Designing a minibinder for a viral DUF7213 protein

A tyrosine stands among glutamates near the end of a helix in our target, a viral DUF7213 domain-containing protein. The site around it runs along that helix and across neighbouring loops, mixing charged side chains with hydrophobic patches.

Target sequence: MTEDILTRKREAHRRLALLVQELTEIHYEENPDEEVGSTEIPTAWVLCVGYEAMSNDPIFRGTNGPVIMFPKDDQLPGWKVTGILSECMSGMDSDRE

Starting minibinder, 70 residues: SKKRRAGLRIYREILENIDDPEEVVEELLEEYDPKIILAVAILAALSSYDPEVKSKIIEIAERILERIEQ

Backbone model:
Amino acid sequence: MTEDILTRKREAHRRLALLVQELTEIHYEENPDEEVGSTEIPTAWVLCVGYEAMSNDPIFRGTNGPVIMFPKDDQLPGWKVTGILSECMSGMDSDRE
Amino acid sequence: SKKRRAGLRIYREILENIDDPEEVVEELLEEYDPKIILAVAILAALSSYDPEVKSKIIEIAERILERIEQ
């Protein structure tokens, strides 16, 4: 990996960290009755992006594409990624009851 | 007065100014309890997986600790 690409990736992850922080701040502004610890910060995240392209296949009408994950600093340990995703899926099932 | 969400604000300042640890320390000490800054910096360093960022956050924590001990 060239130095330029590595530098660009690190900078992109720093910007992502600032966006996570901003969204966290907005969340607590919208929910002022939620408690937050005085030292509480976001320490782990994964951005999951789904991609779509138009299909030329007459049998597969519609869109298809990959899902790509961008873990914190490109290095968040896999067990933390799995834990976050598992908690998100559990929360969705509870809300649907 | 209480500073709700002090940790989030401290973390934002660290992230936004990570290239100048000494300036971050001075700015944070003007507004926040040094013990809260230190706790946040420790958590931020432990959860950083970029070695250059982690090293700068550790430097921030070390400078805050020195100021507490003075």
């Amino acid at each position: 990996m060239t130095e330029d690409i590595l530098t660009r990736k690190r900078e992109a992850h720093r910007r992502l960290a600032l966006l996570v922080q901003e969204l966290t701040e907005i969340h607590y502004e919208e929910n002022p009755d939620e408690e937050v610890g005085s030292t509480e910060i976001p320490t782990a995240w994964v951005l999951c992006v789904g991609y779509e392209a138009m299909s030329n296949d007459p049998i597969f009408r519609g869109t298809n594409g990959p899902v790509i994950m961008f873990p914190k600093d490109d290095q968040l340990p896999g067990w933390k990624v799995t834990g976050i995703l598992s908690e998100c899926m559990s929360g969705m099932d509870s809300d649907r009851e | 007065s209480k500073k709700r969400r002090a940790g989030l604000r401290i973390y934002r300042e660290i992230l936004e100014n990570i290239d100048d640890p000494e300036e971050v320390v001075e700015e944070l000490l003007e507004e926040y309890d040094p013990k809260i800054i230190l706790a946040v910096a420790i958590l931020a360093a432990l959860s950083s997986y970029d070695p250059e960022v982690k090293s700068k956050i550790i430097e921030i924590a070390e400078r805050i600790l020195e100021r507490i001990e003075q």

Each round mutates the best design so far, the incumbent. Every structure and verdict here reflects how a computational model sees the interface, and none comes from an experiment. Mutated residues always belong to the binder.

Round 1. Binder Y11 rests on target I41 and P42, and binder E16 on target L18. What does Y11->F/E16->R do? Prediction: the pair is tolerated, and the incumbent stays. F11 keeps the same partners, while R16 only grazes L18. The ring at position 11 may matter more than its hydroxyl.

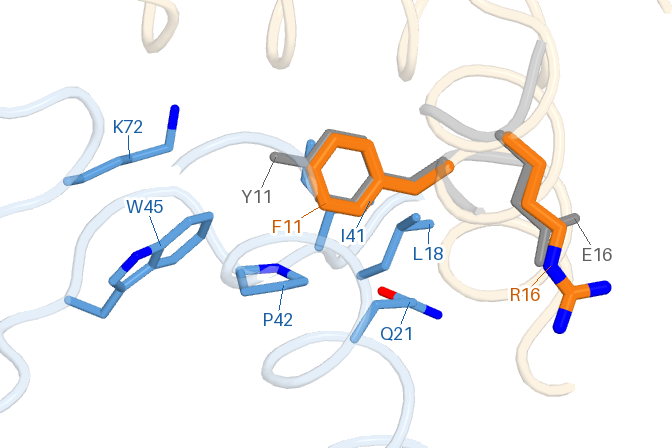
Y11->F/E16->R, with old side chains gray, new ones orange and target residues, including L18, I41 and P42, blue. These views use one predicted model apiece and draw its polar contacts as dashes; the discussion ignores those that don't recur across predictions.

Round 2. Binder A39 touches target T39, and binder E52 forms a salt bridge with target R10. How does A39->N/E52->D fare? Prediction: modelled binding is about the same, so neither mutation is kept. N39 still meets T39, but the shorter D52 hardly reaches R10, suggesting that this salt bridge is dispensable.

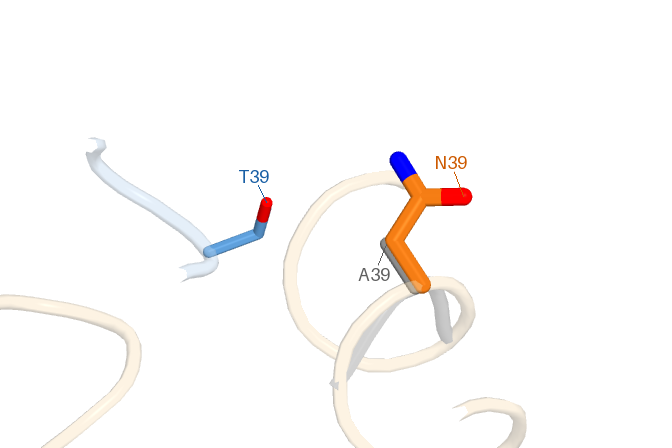
A39->N beside target T39.

Round 3. Binder R5 lies against target Y28 and hydrogen-bonds to its backbone. Binder Y49 nestles among target D73, Q75, L76 and P77, with hydrogen bonds to D73 and K80. What follows from R5->Y/Y49->L? Prediction: the modelled interaction gets weaker. The variant cannot be placed reliably on the target, so contacts cannot tell us which mutation is responsible.

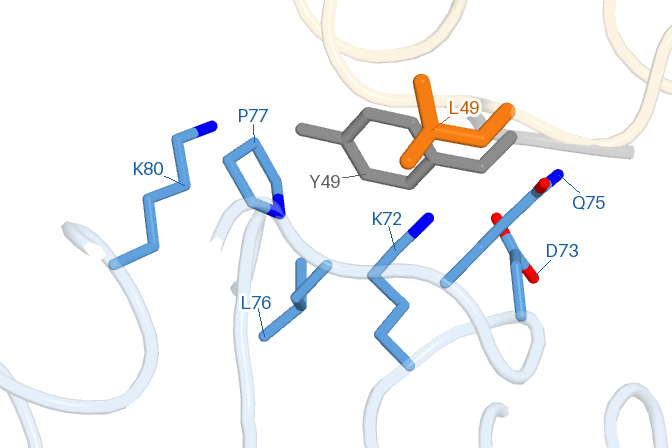
Y49->L near target D73, Q75, L76, P77 and K80.

Round 4. Binder L8 sits against target Q21, T24 and Y28, while binder E52 pairs with target R10. What about L8->R/E52->D? Prediction: this is expected to be a weaker binder. Its placement is uncertain, but E52->D is tolerated in round 2, so suspicion falls on putting a long, charged arginine where leucine fits.

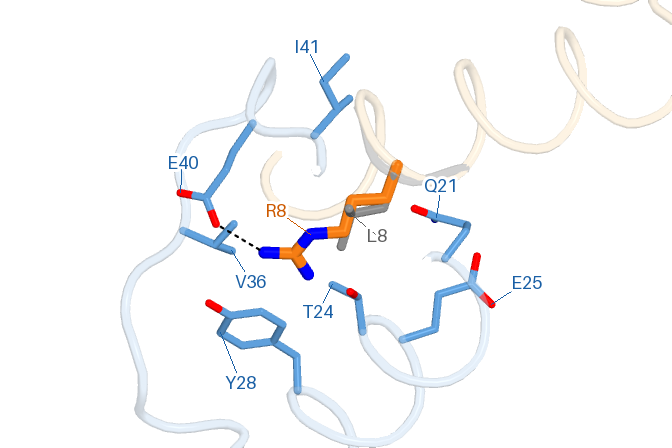
L8->R with target Q21, T24, E25 and Y28.

Round 5. L8->R/I18->L replaces the same leucine, along with a loop isoleucine that only brushes target R14. How does this pairing do? Prediction: the mutations impair modelled binding, and the starting design remains the incumbent. Again no dependable pose emerges. Since this round and the previous one share L8->R, it is the likely cause.

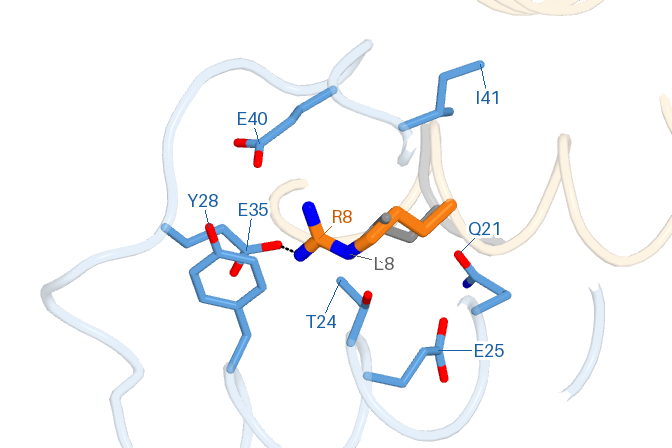
L8->R amid target Q21, T24, Y28, E40 and I41.

Round 6. Binder R5 contacts target Y28, and binder A6, at the start of the first helix, scarcely meets target S38. What happens with R5->M/A6->P? Prediction: the modelled interaction gets stronger, making this the incumbent. M5 lies across target E25, Y28 and V36, and P6 settles against S38. Binder R4 now touches Y28 and gains hydrogen bonds to the target backbone at Y28 and N31. Methionine may suit this partly hydrophobic patch while proline steadies the helix start, though their effects cannot be separated.

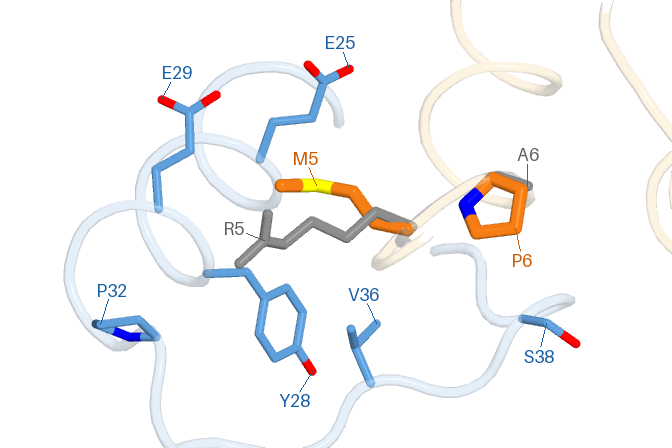
R5->M/A6->P with target E25, Y28, V36 and S38.

Round 7. Binder R9 skims target Q21 and E29, and binder Y49 spans the target loop from D73 to P77, reaching K80. Where does R9->E/Y49->L lead? Prediction: computed binding is much weaker. L49 makes backbone hydrogen bonds and touches Q75, but loses L76, P77 and K80. Leucine probably cannot replace the broad ring and its hydroxyl, although E9 also brings negative charge near target E25.

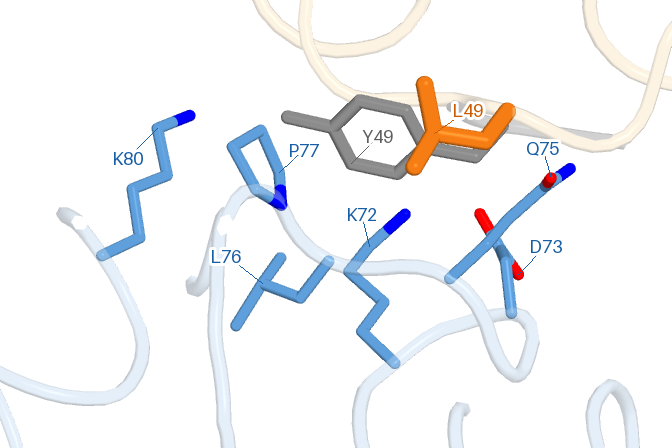
Y49->L alongside target D73, Q75, L76, P77 and K80.

Round 8. Binder R4 hydrogen-bonds to the target backbone at Y28, N31 and E34, while binder A44 is just within reach of target I41. What does R4->P/A44->R bring? Prediction: the pair is severely damaging to modelled binding. There is no trustworthy pose to inspect. Proline cannot supply arginine's hydrogen bonds, and a bulky charge may sit poorly beside I41, so either could be responsible.

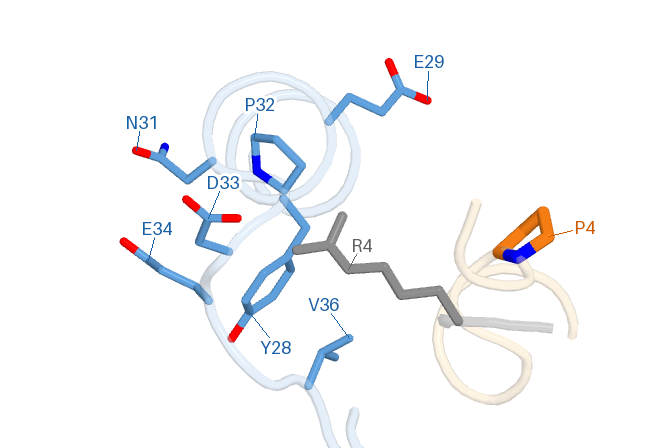
R4->P, overlaid on the earlier design's pose, near target Y28, N31, P32 and E34.

Round 9. Binder D19 forms a salt bridge with target R14, and binder A39 meets target T39. How does D19->E/A39->E compare? Prediction: the modelled interaction hardly changes, and the incumbent holds. E19 preserves the bridge and E39 still touches T39. Together with round 2, this suggests that position 39 accepts larger polar side chains.

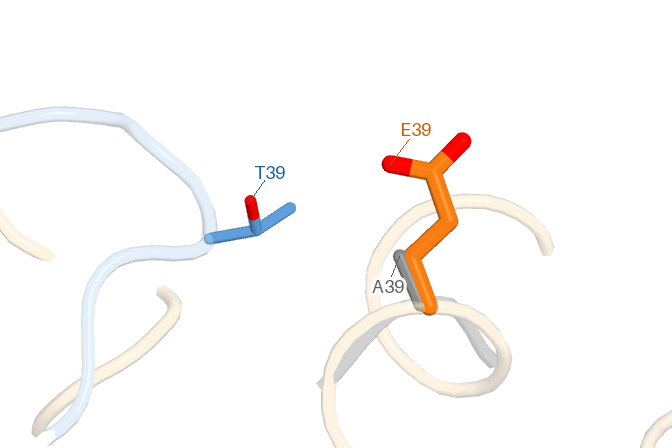
A39->E next to target T39.

Round 10. Binder R9 has only glancing contact with target Q21 and E29, as does binder A44 with target I41. What comes of R9->L/A44->V? Prediction: the variant is expected to be a stronger binder, and both mutations carry forward. V44 now rests on I41, although binder V40 loses its contact there, and L9 stays peripheral. A better hydrophobic fit at position 44 is plausible, but L9 may contribute too.

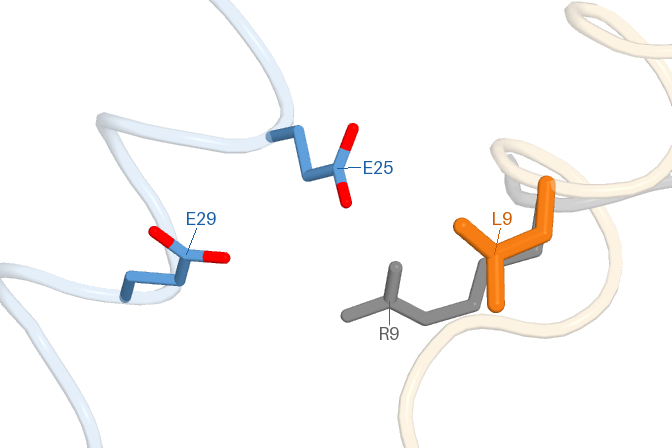
R9->L near target E25 and E29.

Round 11. Binder G7 shares a backbone-to-backbone hydrogen bond with target S38, and binder Y49 covers the target loop around L76. What is the effect of G7->K/Y49->L? Prediction: the modelled interaction gets far weaker. No reliable arrangement emerges. Losing Y49 is already suspect, and lysine may also obstruct the close backbone approach that glycine allows.

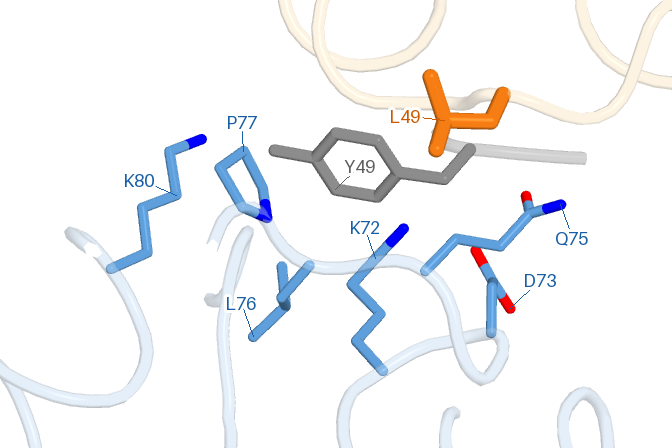
Y49->L shown with target K72, D73, Q75, L76, P77 and K80.

Round 12. Binder Y11 leans on target Q21, I41 and P42, and binder V40 on target T39. How about Y11->M/V40->L? Prediction: this is expected to be a much weaker binder. Its contacts cannot be read with confidence. Phenylalanine is tolerated in round 1, so losing the aromatic ring is a reasonable explanation, but crowding by L40 is also possible.

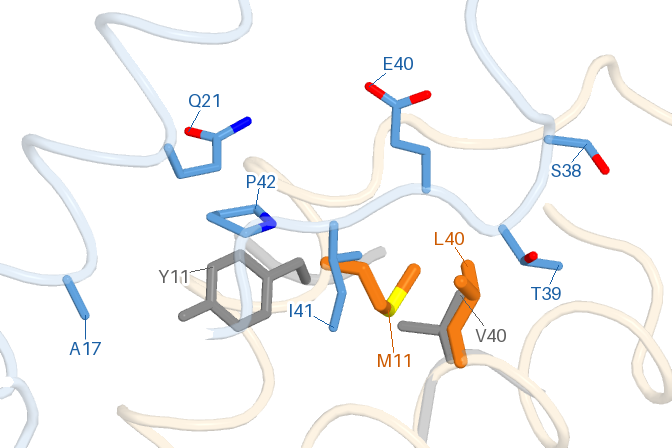
Y11->M/V40->L, overlaid on the earlier design's pose, with target Q21, T39, I41 and P42.

Round 13. In the binder's third helix, I36 touches target S38 and V44 touches target I41. What does I36->Y/V44->L change? Prediction: computed binding stays about level, so the incumbent remains. Y36 reaches target T39 as well as S38, and L44 keeps I41. There seems to be room for extra bulk, with no evident reward.

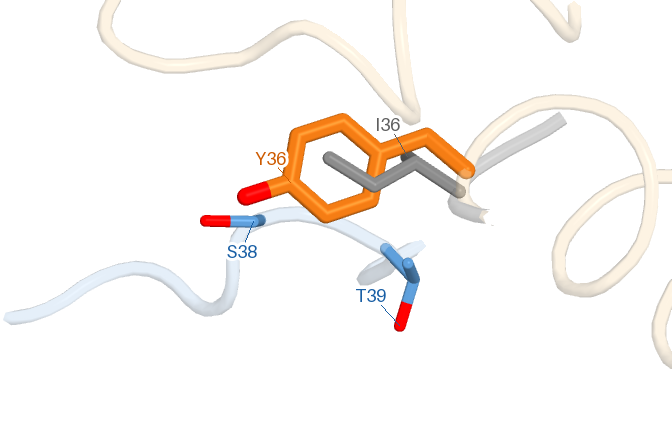
I36->Y beside target S38 and T39.

Round 14. Binder K3, in the opening loop, has no consistent partner, and binder V53, in the fourth helix, rests on target R10. What results from K3->E/V53->E? Prediction: the pair improves modelled binding, giving a new incumbent. E3 still has no regular contact, and E53 lies near target D73, a like charge. These contacts do not explain the gain.

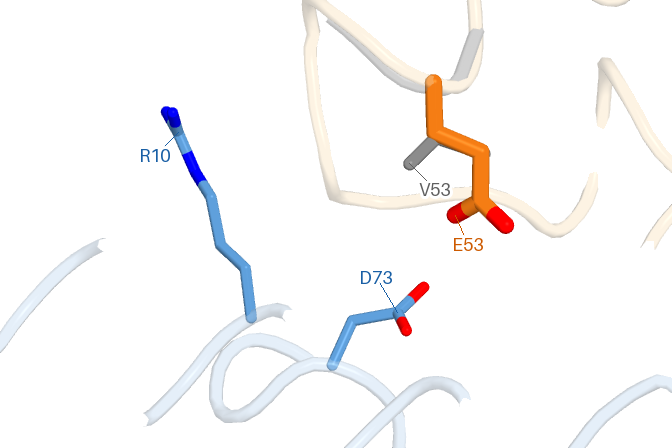
V53->E with target R10 and D73.

Round 15. Binder L8 lies against target T24 and Y28, while binder R12 touches target Q21 and forms a salt bridge with E25. How does L8->M/R12->E turn out? Prediction: computed binding is weaker, and the mutations are dropped. M8 contacts target Q21, T24, E40 and I41 but leaves Y28, and E12 faces the negative E25. Turning attraction into repulsion probably hurts, though the shifted packing may share the blame.

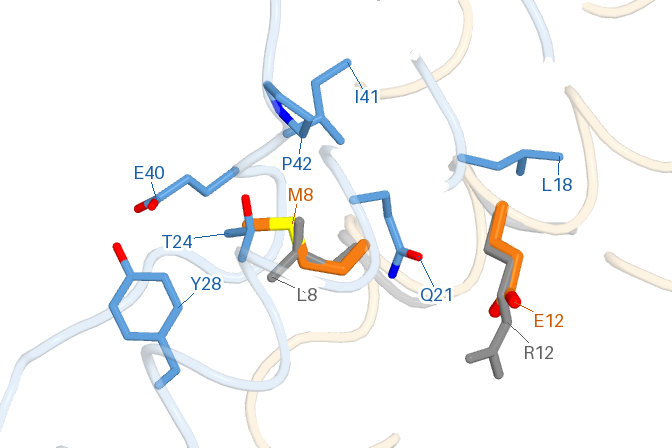
L8->M/R12->E among target Q21, T24, Y28, E40 and I41.

Round 16. Binder P6 sits on target S38, and binder S47 touches target T43 and makes a backbone hydrogen bond with K72. What does P6->E/S47->T do? Prediction: the modelled interaction gets much weaker, leaving the incumbent in place. T47 keeps serine's contacts, whereas E6 nearly loses S38. Binder R4 also loses a hydrogen bond to target P32, and binder M5 leaves target V36. This points toward proline organizing the neighbouring loop, without clearing T47.

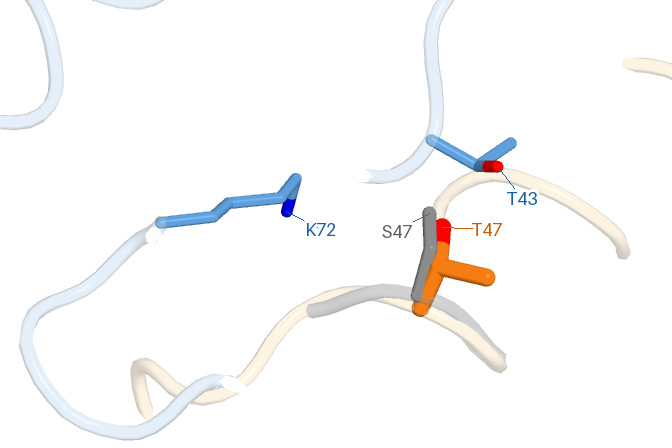
S47->T near target T43 and K72.

The best design is the one from round 14, carrying K3->E/R5->M/A6->P/R9->L/A44->V/V53->E. Its predicted binding is far stronger than that of the starting design, and its interface is modelled with confidence.

Final sequence: SKERMPGLLIYREILENIDDPEEVVEELLEEYDPKIILAVAILVALSSYDPEEKSKIIEIAERILERIEQ

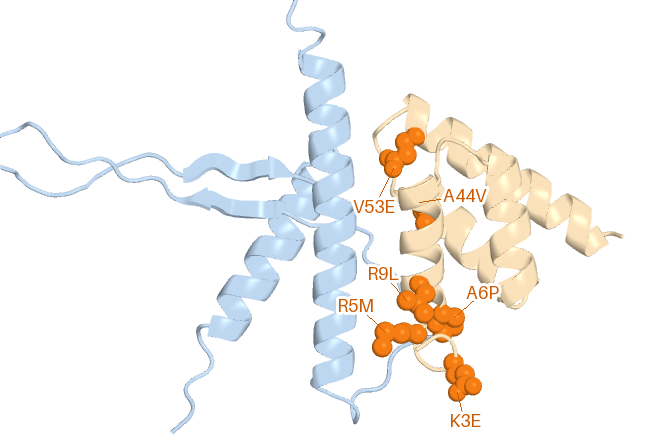
The final complex, with the target pale blue, the binder pale orange and side chains that differ from the start as orange spheres.

So what does this target want? Around target Y28 and the following loop, the predictions favor a binder with arginine at position 4 for hydrogen bonds to the backbone, methionine at 5 for packing, and proline and glycine at 6 and 7 against target S38. Along the binder's first helix, they favor leucine at 8, an aromatic ring at 11 over target I41 and P42, and a positive charge at 12 opposite target E25. Farther on, they favor valine or leucine at 44 against target I41, and tyrosine at 49 to cover the target loop around L76 and reach K80. Binder positions 36 and 39 appear permissive.

Because the mutations come in pairs, each of these preferences is an inference. With that caution, the predictions argue against charged residues at binder positions 6, 7, 8 and 44, proline at 4, an acid at 12, and giving up the ring at 11 or 49.